The target is a putative anti-sigma-factor antagonist family protein from Alphaproteobacteria.

Target sequence: MSITLSVQSAGNVATVVVRGALTSDTQTAFKQQVEPVLSNPSVSKIKLDFSGLQSIEAASSGMLMFLSATAKSKNKSLGVSNANQQVLAVMHKANLGKVLEIA

Starting minibinder sequence: MSEKEVEEVVKELMKEMGIENPKDKKWLFEMAKEYLRIAIKAGPPAEKIAESLFLIIAAGYVPSEEEQDKYYEKVMKKLKKKIKKLKQ

Backbone model:
Amino acid sequence: MSITLSVQSAGNVATVVVRGALTSDTQTAFKQQVEPVLSNPSVSKIKLDFSGLQSIEAASSGMLMFLSATAKSKNKSLGVSNANQQVLAVMHKANLGKVLEIA
Amino acid sequence: MSEKEVEEVVKELMKEMGIENPKDKKWLFEMAKEYLRIAIKAGPPAEKIAESLFLIIAAGYVPSEEEQDKYYEKVMKKLKKKIKKLKQ
């Protein structure tokens, strides 16, 4: 199982379209591809589009929490949209709704 | 601020949260250290850094909500003090 990201920018908003699965095997590649967006001074709002994300392992929620906390420390917002029911269930169990906008 | 100090703060926090050996959750250990390094330099208040560091670890190993509340009450006062020291 792999993961691919494509980044679409419109002004200060970057939309990161995610395809595949977020697992212990793919989470490093995912983090590495999101890091340039987090570091881009022109970006203030990051939207993770999970419409192509098939599944997420529970332990990968720590990486999403890390990204949320890191974005906040850089004065950026981070949100998730279009997550399927399995992904939503894992994210809610990990309390990601407390730190992320989930649409 | 040294890598040794960052490492000791994260290691102790993980241990107090029920992760006896950071090597059993090495990816989480490294990620928590990375967050702390960034956050200390970025300048959020120590209280916000402590809250985020706790949540990263909790989300990464997924204790029950009851266990999370118990760990939070156990660790947060000391963690805030340690992070305040690191920011000096």

All structures here, and all verdicts on whether binding rises, falls or holds, are computed rather than measured.

In what direction, if any, would the binder substitution L55N move binding to the target? Predicted binding stays put. L55, in the binder's third helix, rests against target M65, and the smaller, polar asparagine keeps that contact. The starting design remains the baseline, the best design so far, on which each candidate is built.

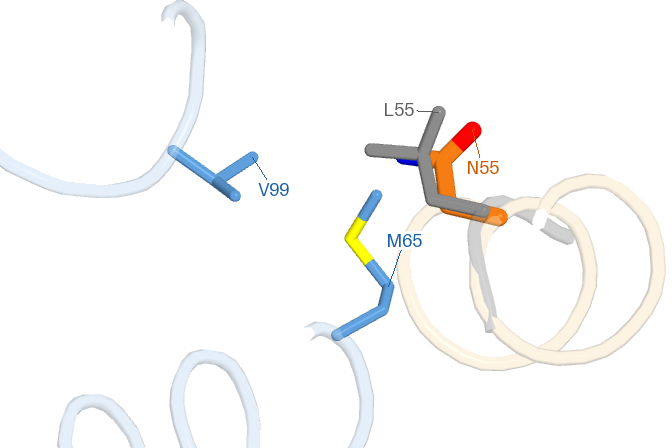
L55N near target M65 and V99, with the old side chain gray, the new one orange and target residues blue. These views use one predicted model apiece and draw its polar contacts as dashes; the text counts only contacts that most of the models share.

Claim: the P44Q candidate is a better binder than the baseline. Agree or disagree? Agree, it is predicted to bind far better. Both proline and glutamine at this loop position touch target S73, while elsewhere binder Q68 gains a hydrogen bond to target N95. Replacing the rigid proline may let the binder settle more favorably. P44Q is carried forward.

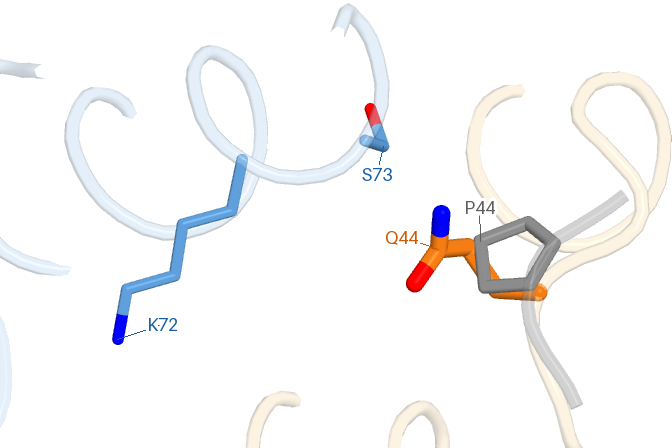
P44Q beside target K72 and S73.

Will W27T and Y35W together let the binder engage the target more strongly? No, far less strongly, by prediction. In the binder's second helix, W27 covers target Q27, A59 and G62, whereas threonine only grazes Q27. W35 keeps the tyrosine's contacts with target F66 and A69, but binder I38 shifts from target T70 to F66, and binder Q44 leaves target S73. Losing the broad ring at 27 is a plausible cause, though neither substitution is tested alone.

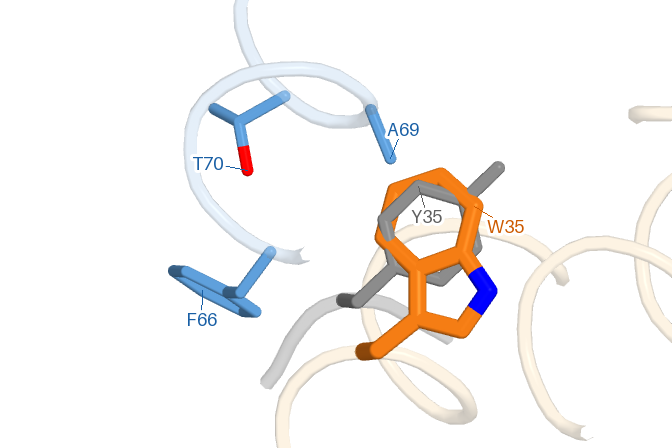
Y35W with target F66, A69 and T70.

Would the binder bind better or worse after I38L? Far worse, the prediction says. I38, in the second helix, sits against target T70, which leucine hardly reaches. The two side chains are equally large and hydrophobic, so the fit probably depends on isoleucine branching closer to the backbone.

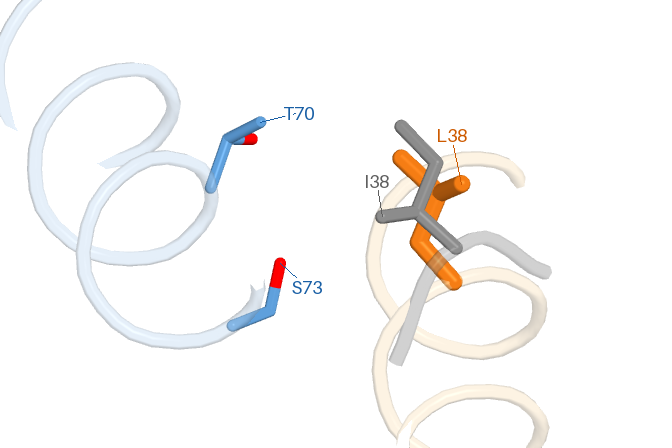
I38L near target T70 and S73.

Which way, if at all, would Y35L move binding? Sharply downward, as modelled. Leucine still meets target F66 and A69, but binder I38 loses target T70. Since that contact also disappears in the candidate carrying W35, tyrosine may have the right size and shape both to cover the hydrophobic patch and to keep its neighbor in place.

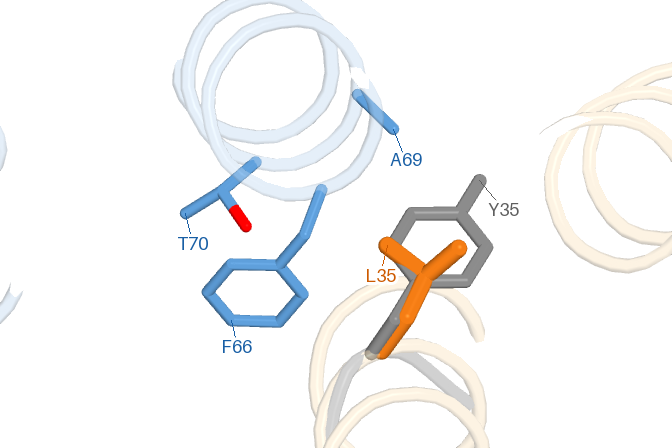
Y35L with target F66, A69 and T70.

Claim: L55N improves the baseline that now carries Q44. Agree or disagree? Disagree; it is expected to bind far worse. This time asparagine fails to hold the leucine's contact with target M65, and the binder shifts on the target. A substitution that is neutral in one sequence can evidently be costly in a nearly identical one.

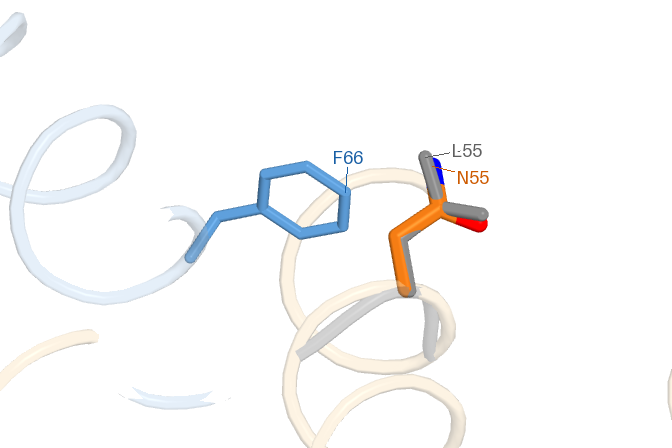
L55N near target F66, with the old binder laid onto the new pose.

Will I38H with A42S strengthen the binder's hold? No, the predicted hold is weaker. Histidine gives up the isoleucine's contact with target T70, instead hydrogen bonding to target S73 and lying against K74. A turn along the second helix, serine only brushes the S73 that alanine sits against. The new hydrogen bond seems not to repay two lost close fits, but the blame cannot be divided between the substitutions.

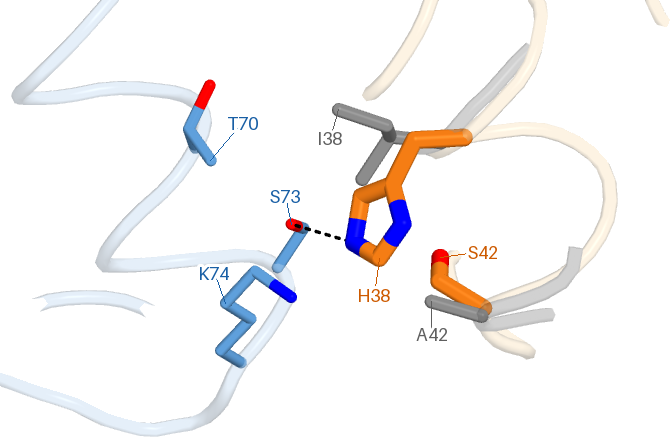
I38H and A42S with target T70, S73 and K74.

Would A42I leave binding better or worse? Much worse, according to the prediction. Binder A42 lies against target S73, and with isoleucine there the binder cannot be placed reliably on the target. A bulky, branched group probably does not fit the space a methyl fills, although there are no dependable new contacts to confirm this.

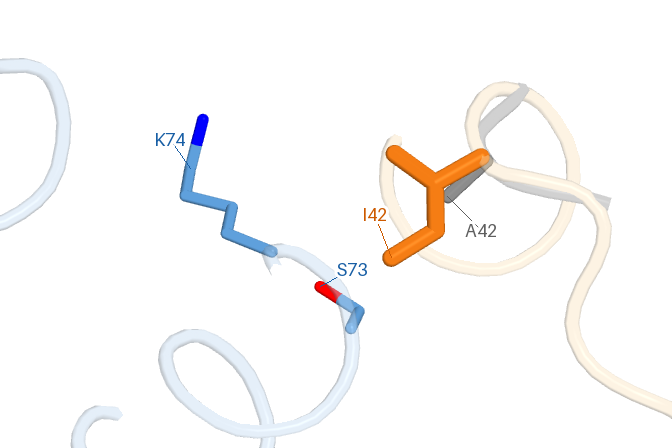
A42I near target S73 and K74, with the candidate laid onto the earlier design's pose.

In what direction, if any, would K48D and L55N together move binding? Upward, by prediction. In the third helix, K48 has no lasting contact with the target, while D48 just reaches target K72, and N55 keeps the contact with target M65. Binder V62 adds target A59, and binder Q68 loses its hydrogen bond to target N95.

L55N alone fares badly on this same baseline, so D48 appears to make the difference, perhaps by replacing repulsion from K72 with attraction. K48D is not tested by itself, and both substitutions are carried forward.

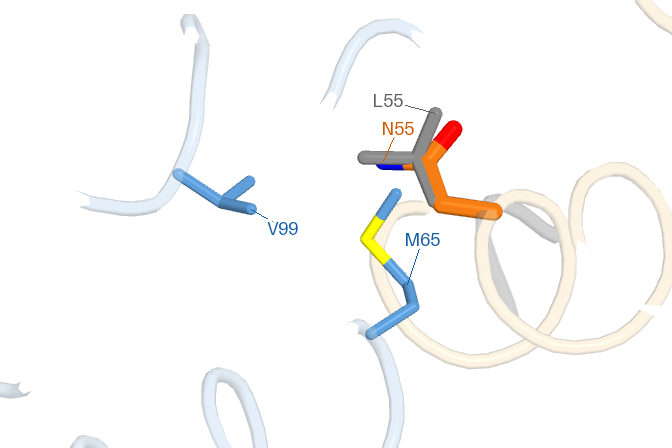
L55N near target M65 and V99.

Claim: the A50V candidate outdoes the new baseline. Agree or disagree? Disagree; its computed binding is weaker. Neither residue at this third-helix position makes a consistent contact with the target, yet binder V62 loses target A59. Valine is bulkier and less suited to helices than alanine, so it may act through the binder's own structure.

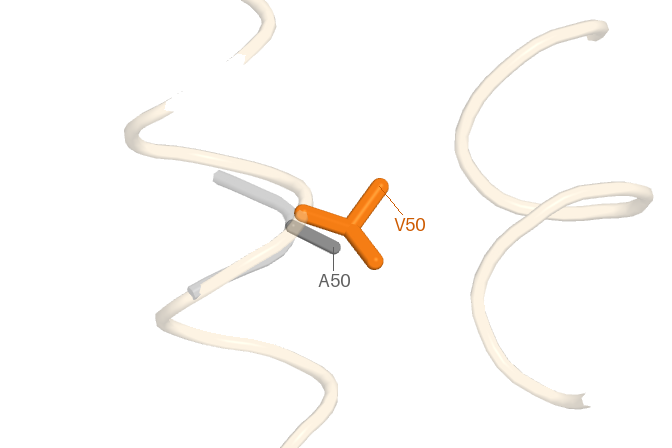
A50V, with no target residue close enough to be drawn.

Will M31P let the binder engage the target more strongly? No, it is predicted to engage far less strongly. Binder M31, in the second helix, lies across target G62, M63 and F66, and proline keeps only the last two. Binder W27 trades its packing against target Q27 for a backbone hydrogen bond to it, and binder V62 loses target A59. Proline lacks the backbone NH that a helix relies on, so it likely distorts this stretch.

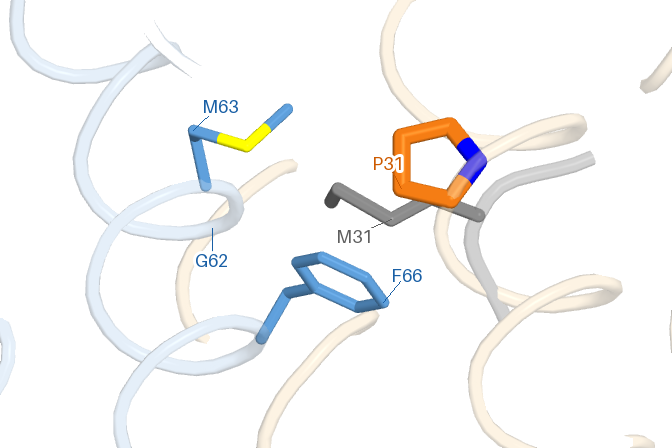
M31P with target G62, M63 and F66.

Would the binder bind better or worse after D48L? Far worse, it appears from the modelling. The aspartate lightly touches target K72, whereas the leucine candidate finds no trustworthy position on the target. Removing the negative charge may contribute, but the earlier K48 designs dock without it, so a hydrophobic side chain may itself be unwelcome here.

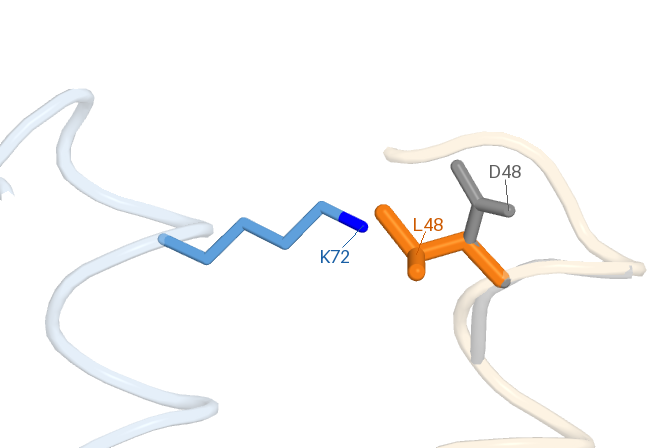
D48L near target K72, with the candidate laid onto the earlier design's pose.

Where, if anywhere, would the binder substitution A59I take binding? Steeply downward, in the prediction. Isoleucine keeps this third-helix alanine's contacts with target S61 and M65 and adds target L96. However, binder W27 loses target A59, and binder V62 loses both target A58 and A59. The extra bulk seems to prop the surfaces apart, gaining one contact at its neighbors' expense.

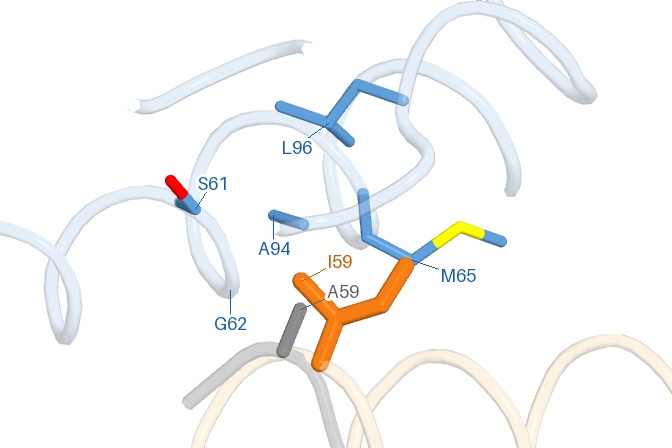
Binder A59I among target S61, G62, M65, A94 and L96.

Claim: the A39Q candidate binds better than the baseline. Agree or disagree? Disagree; predicted binding is much weaker. Alanine and glutamine alike only skim target S73, but contacts change along the rest of the second helix. Binder W27 gains target G62, while binder E34, I38 and A42 lose target F66, T70 and S73, respectively. The longer side chain may disturb how this helix lies on the target.

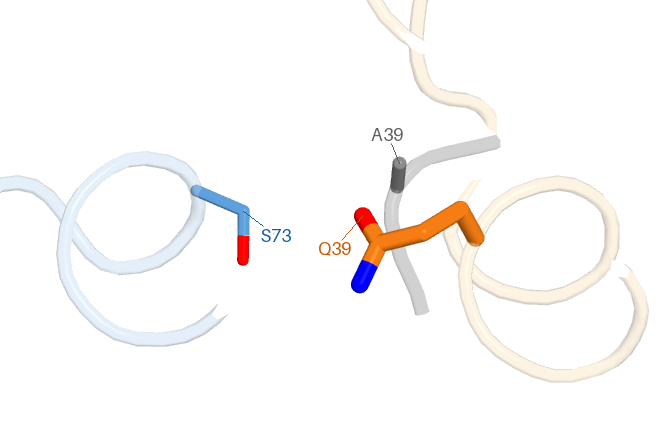
A39Q beside target S73.

Will E34D tighten the binder's grip? No, the grip is expected to loosen. Both acids at this second-helix position form a salt bridge with target K31, touch target F66 and sit near the like charge of target E35. The contacts therefore do not explain the loss, though the shorter aspartate may make them with poorer geometry and is less favorable in a helix.

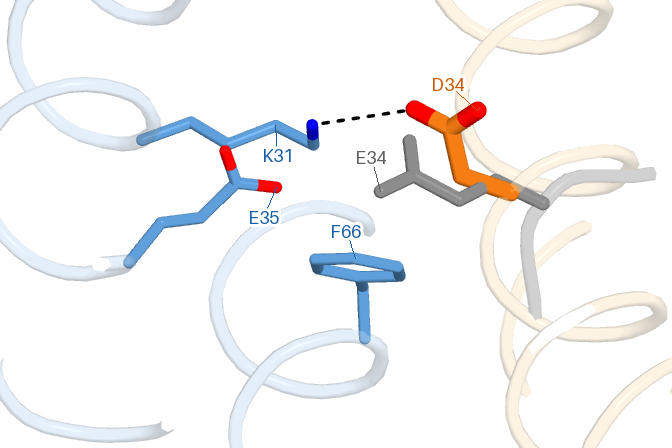
E34D with target K31, E35 and F66.

Would binding be better or worse after V62I? Worse, by prediction. V62, in a binder loop, nestles against target A58 and A59, and isoleucine holds on to neither, although binder W27 picks up target M63. Even one extra carbon may be too much for this spot beside two alanines.

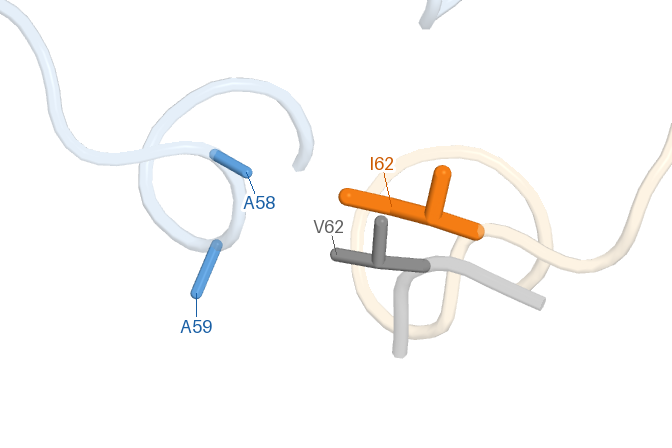
V62I near target A58 and A59.

In what direction, if any, would M31L move binding? Upward, as computed. Leucine keeps the methionine's contacts with target M63 and F66 and exchanges target G62 for target K31. It is hydrophobic, less flexible than methionine and, unlike proline, at home in a helix, which may give a firmer fit against this patch and the lysine's hydrocarbon stem. M31L is carried forward.

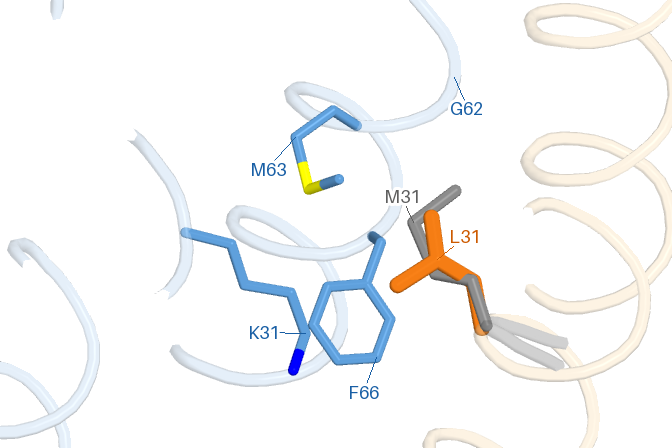
Binder M31L with target K31, G62, M63 and F66.

Claim: A50V improves the baseline that now carries L31. Agree or disagree? Disagree; it is again predicted to bind worse. Position 50 still stays clear of the target with either residue, and no change in contacts accounts for the result. The same outcome on two baselines suggests that the third helix itself prefers alanine here.

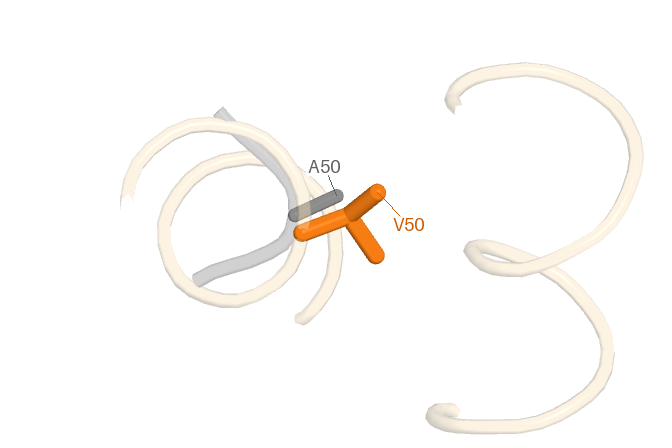
A50V, with no target residue near enough to show.

Will K11E let the binder engage the target more strongly? No, about as strongly, by prediction. Neither lysine nor glutamate at this first-helix position keeps contact with the target, which probably explains why reversing the charge matters so little. The baseline is unchanged.

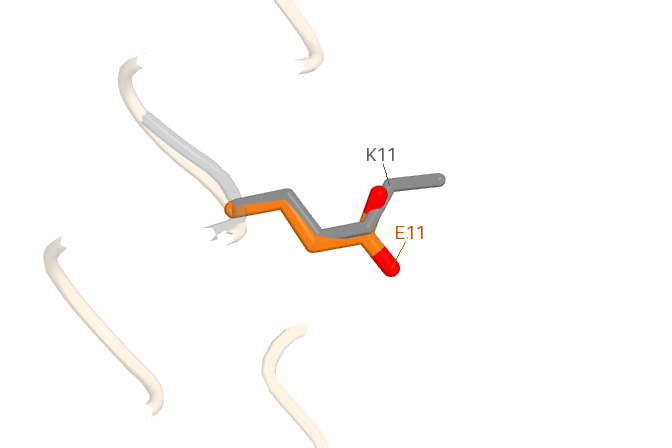
K11E, with no target residue within drawing range.

The best design overall carries M31L, P44Q, K48D and L55N. It is predicted to bind far better than the starting design, with a confidently modelled interface.

Final sequence: MSEKEVEEVVKELMKEMGIENPKDKKWLFELAKEYLRIAIKAGQPAEDIAESLFNIIAAGYVPSEEEQDKYYEKVMKKLKKKIKKLKQ

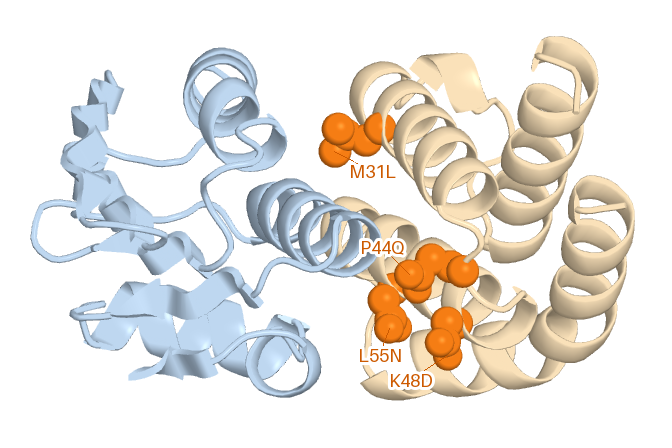
The whole final complex, with the target pale blue, the binder pale orange and side chains that differ from the start as orange spheres.

What, then, does this target want from a binder? The predictions favor close hydrophobic cover of the target helix bearing M63, M65, F66, A69 and T70. The binder's second helix supplies much of it, with leucine at 31, tyrosine at 35 and isoleucine at 38. Beside these, glutamate at 34 pairs with target K31, and a large ring at 27 appears useful over target Q27 and A59. Binder I56 meets target M65 and F66 from the third helix, though it is never varied.

Where the surfaces come close, the predictions favor small side chains: alanine at binder positions 39, 42 and 59, and valine at 62. Near target S73 and K72 they favor polar ones, glutamine at 44 and aspartate at 48. Asparagine at 55, against target M65, is part of an improvement only in company with D48.

They disfavor added bulk at those tight spots, proline at 31, leucine at 48 and valine at 50, even though that last position lies off the interface. Similar chemistry is no guarantee either, since I38L, E34D and V62I all lower predicted binding, and a new contact can come at the cost of those around it.